# Mutating a nanobody against Peptidase M15

The target was Peptidase M15 from Verrucomicrobia bacterium LW23: MSEHTFDARSESNLKTLLPAAQVKAREWLRRCLDAGINLKIICGTRTWEEQEALYEQGRSKPGKVVTNARAGYSYHNFGIAWDFVVFSSDFTVALWNSPDMARAGRIAEAMGLEWGGSWKGFVDTPHVQINTGLTLAQMRERHRKGERIL

The starting nanobody, numbered sequentially along its chain, was: QVQLQESGGGLVQAGGSLRLTCALSERDPFIQTLGWFRQPPGKEREFVASLELSDGSTHYTDSVKGRFTISRDNAENTLYLQMNSLKTEDTAVYYCAAERYYYYLRESQYIYWGQGTQVTVSS

Predicted complex (target, then binder):
């Protein structure tokens, strides 16, 4: 089966999400595509090891600093968050400033998801996540205790 | 991984024309800008021209405006630099470059470079 419901890039990232988050992400993606928004999911879950490696860039490893978040301080570390970008119609160019980025974000909010484009203080337009009602500290505590996030 | 290969360089008399070609080995939708740079003899590499892939806008260093034209053939995945009214000071190794956006780095940078093609303008 399947099954390709969506393109391969989106599918590989969807499969990294917690099962309940994946259900919501798939419905969100379907609604966006049905609305004529030419997007793909480009990032799903980032492991704690991957997050720590990103944190070390520009600190203990070469490169520019790209995050101030250590392992456990990114929503992506908990299987509840994904990033997207709109592409040109032939998929040859990512369009980070397309107004369709906001259209996709508003569709997420209409479903009860949280969109980083609406965040105050720090805007993250590609970011969508499950609205868990938990802080990152609470998510870290559940992780430490082996408890489910969703 | 994208590889860039320049061609079309050579020896030309001042006032003449050359067209440089840069073949990109594959498509990468996170490439945002294609550009040409040059390194004159004994000098640092310098910007010549760029083409934004999202909207087709172009930018040129002042010394080449009106003489050089950057363009692209999307079907052939190929970048061009048409160089007209060449001057001896245009003598340089010309490099094709691609600027890629790295989401987790939150930045774009020219990270794919060709190996260069020599342009020599004689008086």
């Amino acid at each position: 089966m399947s099954e390709h419901t969506f393109d391969a890039r989106s599918e590989s990232n969807l499969k990294t999400l917690l099962p309940a988050a994946q259900v919501k992400a798939r419905e969100w993606l379907r609604r966006c595509l049905d609305a004529g928004i030419n997007l793909k999911i480009i990032c799903g879950t980032r492991t704690w090891e991957e997050q720590e490696a990103l944190y070390e860039q520009g600190r203990s490893k070469p490169g520019k600093v790209v995050t101030n978040a250590r392992a456990g301080y990114s929503y992506h570390n908990f299987g509840i968050a994904w990033d997207f970008v709109v592409f040109s119609s032939d998929f040859t160019v990512a369009l980070w400033n397309s107004p369709d980025m906001a259209r996709a974000g508003r569709i997420a909010e209409a479903m009860g998801l949280e969109w980083g484009g609406s965040w105050k203080g720090f805007v993250d337009t590609p970011h969508v996540q499950i609205n868990t009602g938990l802080t990152l500290a609470q998510m870290r505590e559940r992780h430490r205790k082996g408890e489910r996030i969703l | 991984q994208v590889q860039l290969q320049e061609s079309g360089g050579g020896l030309v008399q001042a006032g003449g024309s050359l067209r440089l070609t840069c073949a990109l080995s594959e498509r990468d939708p996170f490439i945002q800008t294609l550009g040409w740079f040059r390194q004159p003899p004994g000098k640092e590499r310098e910007f010549v021209a760029s083409l934004e892939l999202s909207d087709g806008s172009t930018h040129y260093t002042d010394s080449v405006k009106g003489r050089f034209t950057i363009s692209r053939d999307n079907a052939e995945n190929t970048l061009y630099l048409q160089m007209n009214s060449l001057k001896t000071e245009d003598t340089a190794v010309y490099y094709c470059a691609a600027e890629r956006y790295y989401y987790y780095l939150r930045e774009s940078q020219y990270i794919y470079w060709g190996q260069g093609t020599q342009v020599t303008v004689s008086s």

All structures and outcomes here are computed predictions, and none was measured in an assay.

## Step 1: E99K

We began with E99K in CDR3, which gave a predicted gain. The starting nanobody had no reliable placement on the target, and this one did. Yet K99 made no lasting contact, so the contacts left the benefit of reversing this charge unexplained. The variant became the parent sequence, the basis for further mutations.

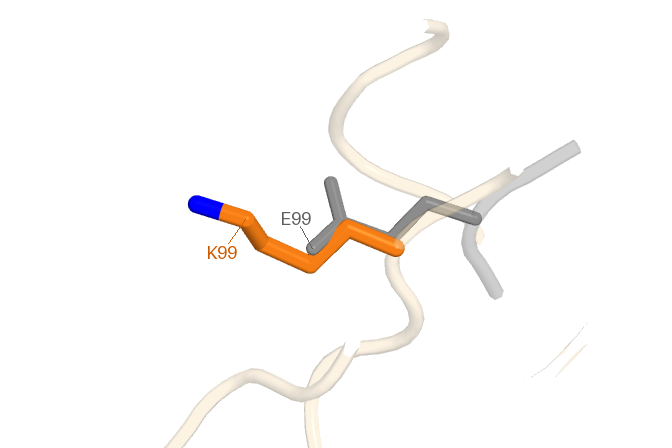
E99K is shown with the old side chain gray and the new one orange; target residues, blue in other close-ups, are too distant to appear. Throughout, dashed lines are the polar contacts of just the one model drawn; the text follows the consensus of the predictions, so the two can differ.

## Step 2: F30S/I111D

F30S/I111D produced a large predicted loss, with no dependable binding mode. In CDR1, F30 had nestled against the target's I42, A94 and W96, whereas I111 in CDR3 only grazed target K64. Losing the ring from that hydrophobic patch was the likelier cause, though the mutations were not separated. We kept the parent sequence.

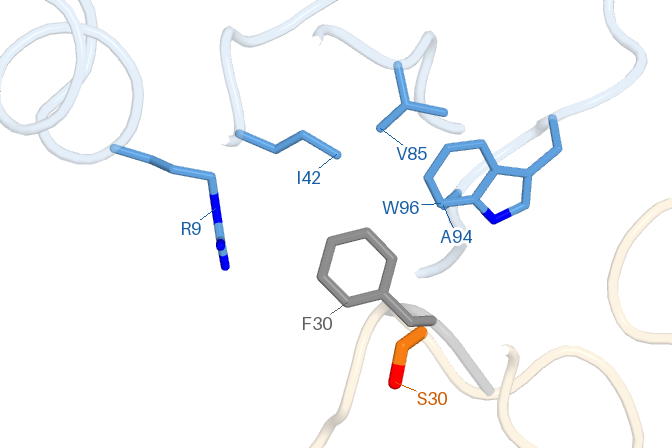
F30S is overlaid on the parent pose near target I42, A94 and W96.

## Step 3: P29S/Y103W/Y104E

The predicted effect of P29S/Y103W/Y104E was negative. S29 kept the backbone hydrogen bond to target A94 but lost proline's contact with V93. W103 still lay against target W96 and P126, without tyrosine's hydrogen bond to D124. E104 formed a salt bridge with target R46 in place of a hydrogen bond, and left T67. The nanobody also shifted, and its Y102 parted from target V66. Nothing was carried forward.

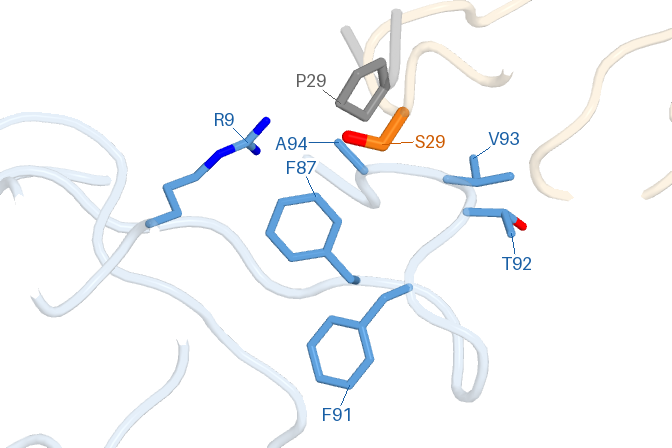
P29S appears beside target F87, V93 and A94.

## Step 4: F30M/Y102K/Y104F

F30M/Y102K/Y104F was expected to be a much weaker binder and could not be placed reliably. It removed the ring at 30, put a charge where Y102 had met target V66, and deleted the hydroxyl of Y104, a residue that had hydrogen-bonded to target R46. Any of these might have mattered, and all were dropped.

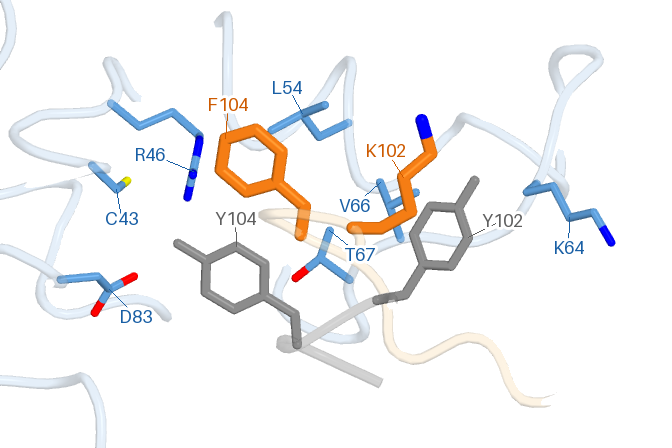
Y104F and Y102K are overlaid on the parent pose near target R46, V66 and T67.

## Step 5: D28G/F30L/Y101N

D28G/F30L/Y101N was predicted to destabilize the complex severely, leaving no well-defined arrangement. D28 had only brushed target T92, but F30 and Y101 had both rested on target W96. Perhaps that tryptophan needed aromatic neighbours, or glycine loosened CDR1. The parent sequence stood.

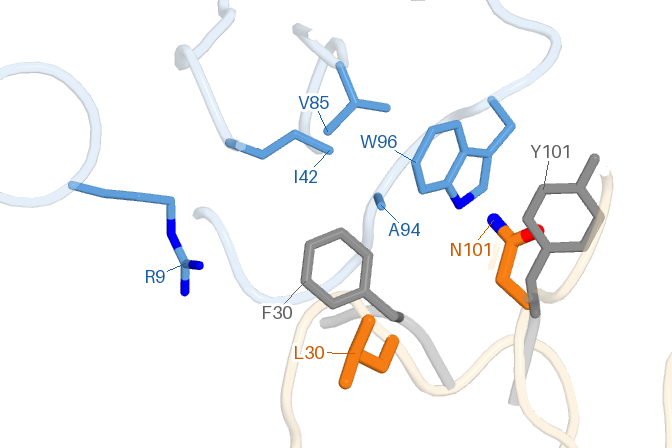
F30L and Y101N are overlaid on the parent pose near target I42, A94 and W96.

## Step 6: Y102E/Y103V/R106L

With Y102E/Y103V/R106L came a large predicted loss and no trustworthy placement. Glutamate replaced the ring beside the target's hydrophobic V66. Valine probably could not match the reach of Y103 to target W96, P126 and D124. R106 had merely skimmed target F122, V123 and D124. The set was discarded with no single cause established.

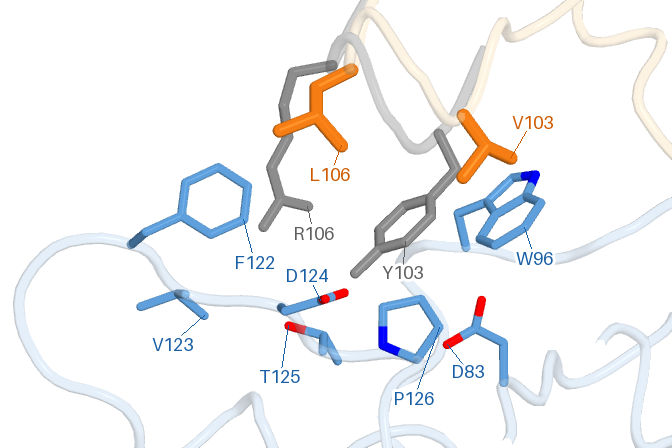
Y103V and R106L are overlaid on the parent pose near target W96, F122, D124 and P126.

## Step 7: Y103W/L105V/Q109E

Y103W/L105V/Q109E was predicted to stabilize the complex. Position 103 stayed on target W96, exchanged P126 for I42, and moved its hydrogen bond from D124 to D83. The shorter V105 kept target V66 and T67 but released V65. E109 turned a hydrogen bond with target K64 into a salt bridge. That charge pairing plausibly helped, but no mutation was isolated, and all three entered the parent sequence.

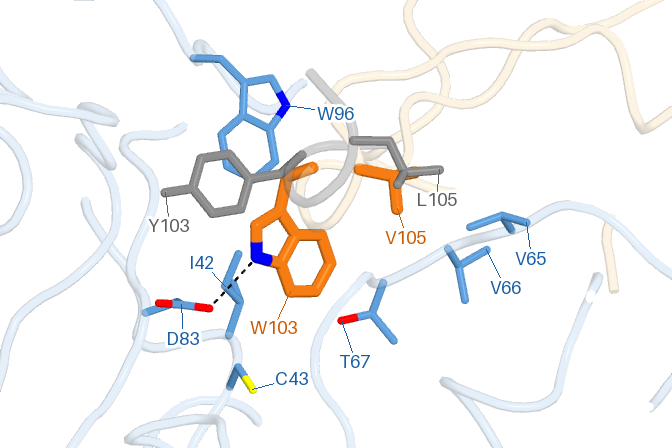
Y103W and L105V appear with target I42, V66, T67, D83 and W96.

## Step 8: P29D/R106A

For P29D/R106A, the predicted effect was strongly negative, and the binding mode became uncertain. P29 had leaned on target F87, an unpromising neighbour for a carboxylate. R106 by now lay against target F122, hydrogen-bonded to the V123 backbone and paired with the charge of D124. Alanine could hardly replace those side-chain interactions. Neither mutation was kept.

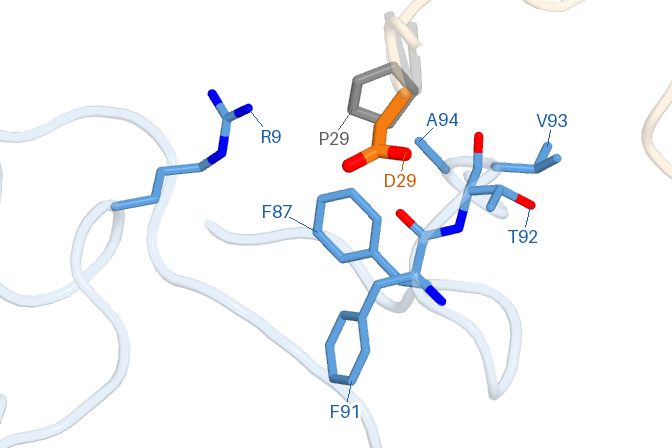
P29D is overlaid on the parent pose near target F87, V93 and A94.

## Step 9: Q32N/V105L

Q32N/V105L was expected to be a weaker binder. In CDR1, N32 lost glutamine's faint contact with target W96, while the restored L105 met target V65 instead of V66 and T67. W103 gained target P126 but lost its bond to D83, and R106 lost its salt bridge to target D124. This suggested that CDR3 had settled differently, though either mutation could have been responsible. We retained the parent sequence.

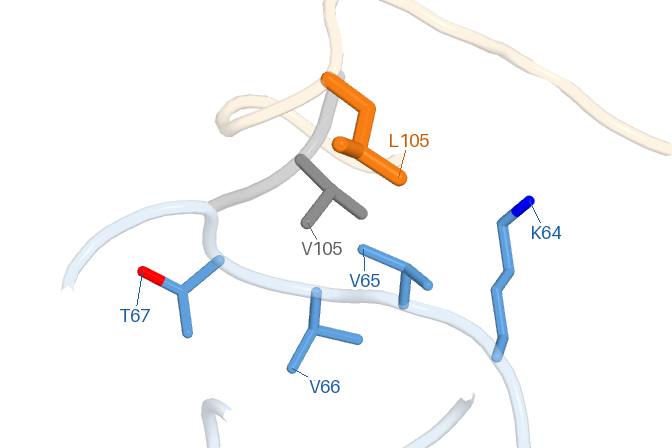
V105L appears beside target V65, V66 and T67.

## Step 10: I31V/S54D

I31V/S54D brought a predicted loss and was set aside. V31 gave up a marginal contact with target V93, and position 54 in CDR2 grazed target V93 and L95 both before and after. A charge near those hydrophobic residues may have been costly, but the contacts explained little.

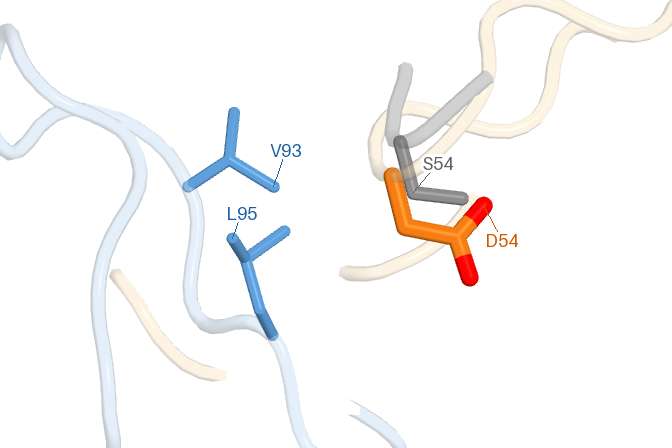
S54D appears with target V93 and L95.

## Step 11: F30Y/Y104N

F30Y/Y104N was predicted to destabilize the complex greatly, and no reliable arrangement emerged. Tyrosine added a hydroxyl to the ring that had met target I42, A94 and W96, while asparagine removed the ring then touching target V66. Either surface may have tolerated the polar change poorly. Both mutations were dropped.

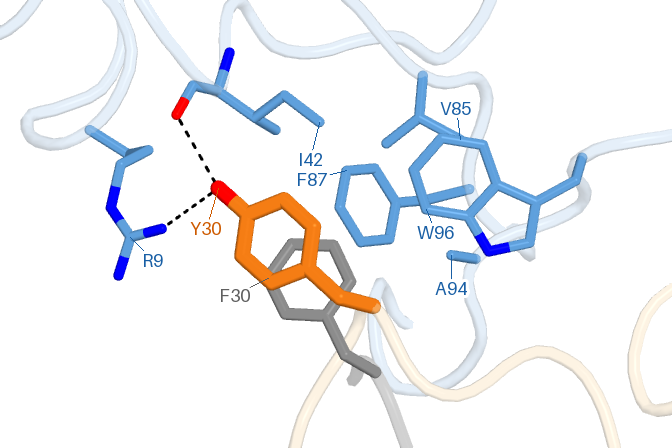
F30Y appears among target I42, V85, A94 and W96.

## Step 12: R100Y/Y104I

The predicted effect of R100Y/Y104I was positive, and both joined the parent sequence. Position 100 had no persistent target contact with either side chain. I104 rested on target T67 where tyrosine had touched V66, and P29 regained target V93. Improved hydrophobic fit was one possible reason. Notice that the W103 bond to target D83 and the R106 salt bridge to target D124 vanished, just as in step 9, so neither seemed essential.

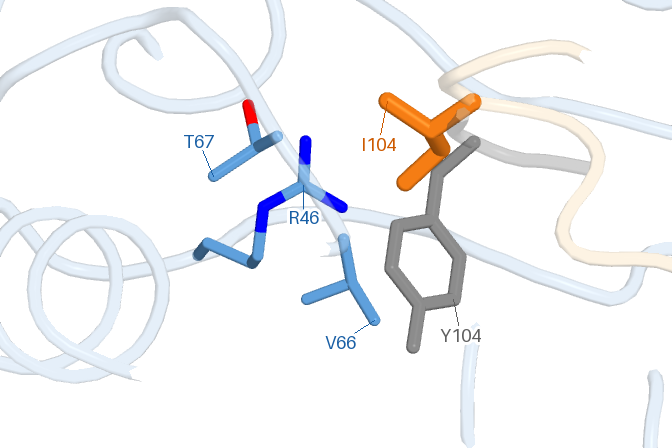
Y104I appears beside target R46, V66 and T67.

## Step 13: Y102F/V105G

Y102F/V105G led to a large predicted loss, without a credible placement. Y102 had lain along target K64 and V66, and V105 had also met V66. Glycine removed a hydrophobic side chain and may have made CDR3 too flexible, although the missing hydroxyl at 102 could also have counted. The parent sequence was unchanged.

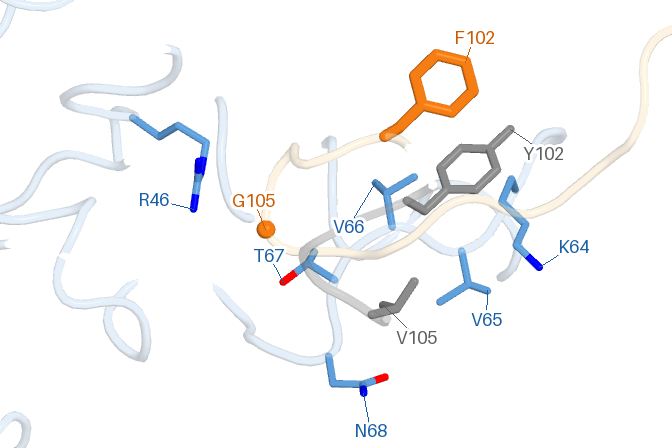
V105G and Y102F are overlaid on the parent pose near target K64, V66 and T67.

## Step 14: D28S

D28S alone was expected to make a much weaker binder, with no settled binding mode. D28 had scarcely reached target T92, so direct contacts could not account for this. Aspartate may have supported the shape of CDR1, and we kept it. This also cautioned against blaming step 5 solely on its lost rings.

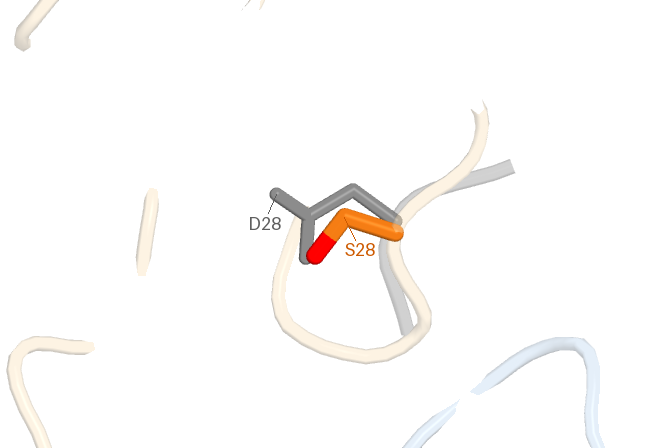
D28S is shown with no target residue near enough to draw.

## Step 15: Y101W

Y101W gave a predicted loss. The larger ring kept target W96 and added V85 and P126. Elsewhere, Q32 hydrogen-bonded to target W96, I104 reached target L54, and R106 formed a salt bridge with target D83. However, R27 left target T92, F30 left target W96, and framework N74 lost its hydrogen bond to target D90. The new contacts apparently did not repay those losses, and tyrosine stayed.

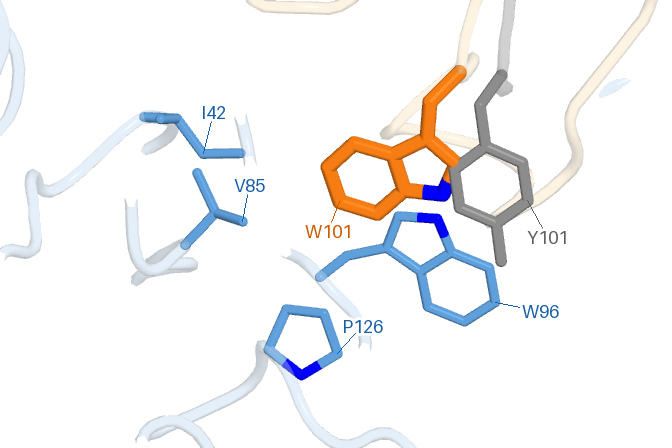
Y101W appears with target I42, V85, W96 and P126.

## Step 16: S54G/Y101L/V105F

S54G/Y101L/V105F was predicted to destabilize the complex and was not adopted. G54 still brushed target V93 and L95, L101 kept target W96, and F105 touched target K64 as well as V66. R106 gained target D83 and W96, while F30 exchanged target W96 for V85. The R27 and N74 contacts disappeared again, hinting that tyrosine at 101 helped seat the rest of the nanobody.

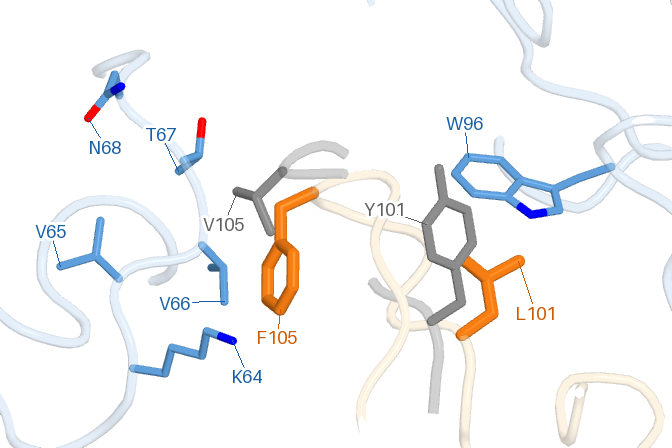
V105F and Y101L appear with target K64, V66 and W96.

## Step 17: P29A/W103Y

P29A/W103Y yielded a predicted gain, and both were kept. Alanine preserved proline's contacts with target F87 and V93 and the backbone bond to A94. The restored Y103 held target W96 and P126, added I42, and both touched and hydrogen-bonded to D83. R106 also regained target F122. Tyrosine's fuller fit was a plausible reason, though its effect was not separated from alanine's.

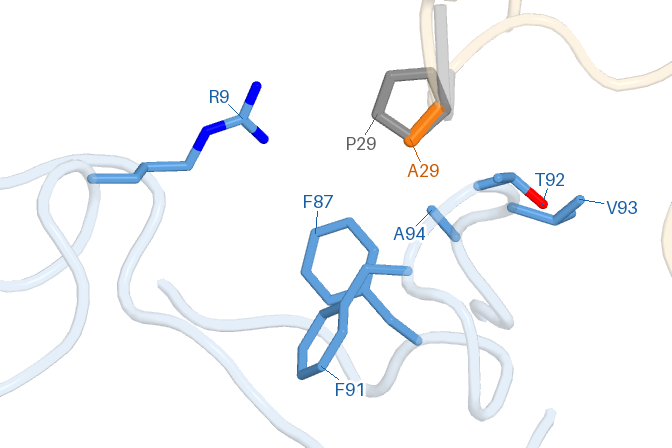
P29A appears beside target F87, V93 and A94.

## P29A/E99K/R100Y/Y104I/L105V/Q109E

The best design overall carried these six mutations. It had a confidently modelled interface and was expected to be a far stronger binder than the starting nanobody.

Its sequence was: QVQLQESGGGLVQAGGSLRLTCALSERDAFIQTLGWFRQPPGKEREFVASLELSDGSTHYTDSVKGRFTISRDNAENTLYLQMNSLKTEDTAVYYCAAKYYYYIVRESEYIYWGQGTQVTVSS

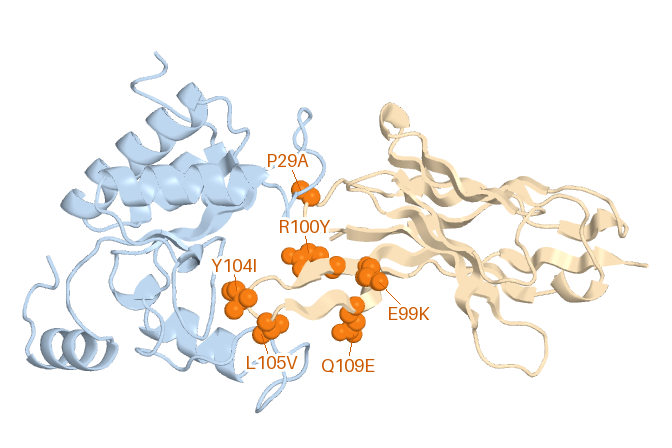
The whole final complex shows the target in pale blue and the binder in pale orange, with side chains that differ from the start as orange spheres.

So what did this target want? In CDR1, the predictions favored aspartate at 28, a small nonpolar residue at 29 against target F87 and V93 with its backbone bonded to A94, and phenylalanine at 30 on target I42, A94 and W96.

In CDR3, they favored tyrosines at 101 and 103 around target W96, the latter bonding to D83. Tyrosine at 102 and branched hydrophobic residues at 104 and 105 covered the target stretch from K64 to T67. Arginine at 106 met target F122 and the V123 backbone, and glutamates at 107 and 109 paired with target K64. Lysine at 99 was preferred to glutamate even without a steady contact.

The predictions argued against enlarging 101 to tryptophan, or treating D28 as dispensable because it made so little contact. Variants that replaced F30 or R106, or put polar residues at 29 or charges at 102, also fared poorly, although those changes always came with other mutations.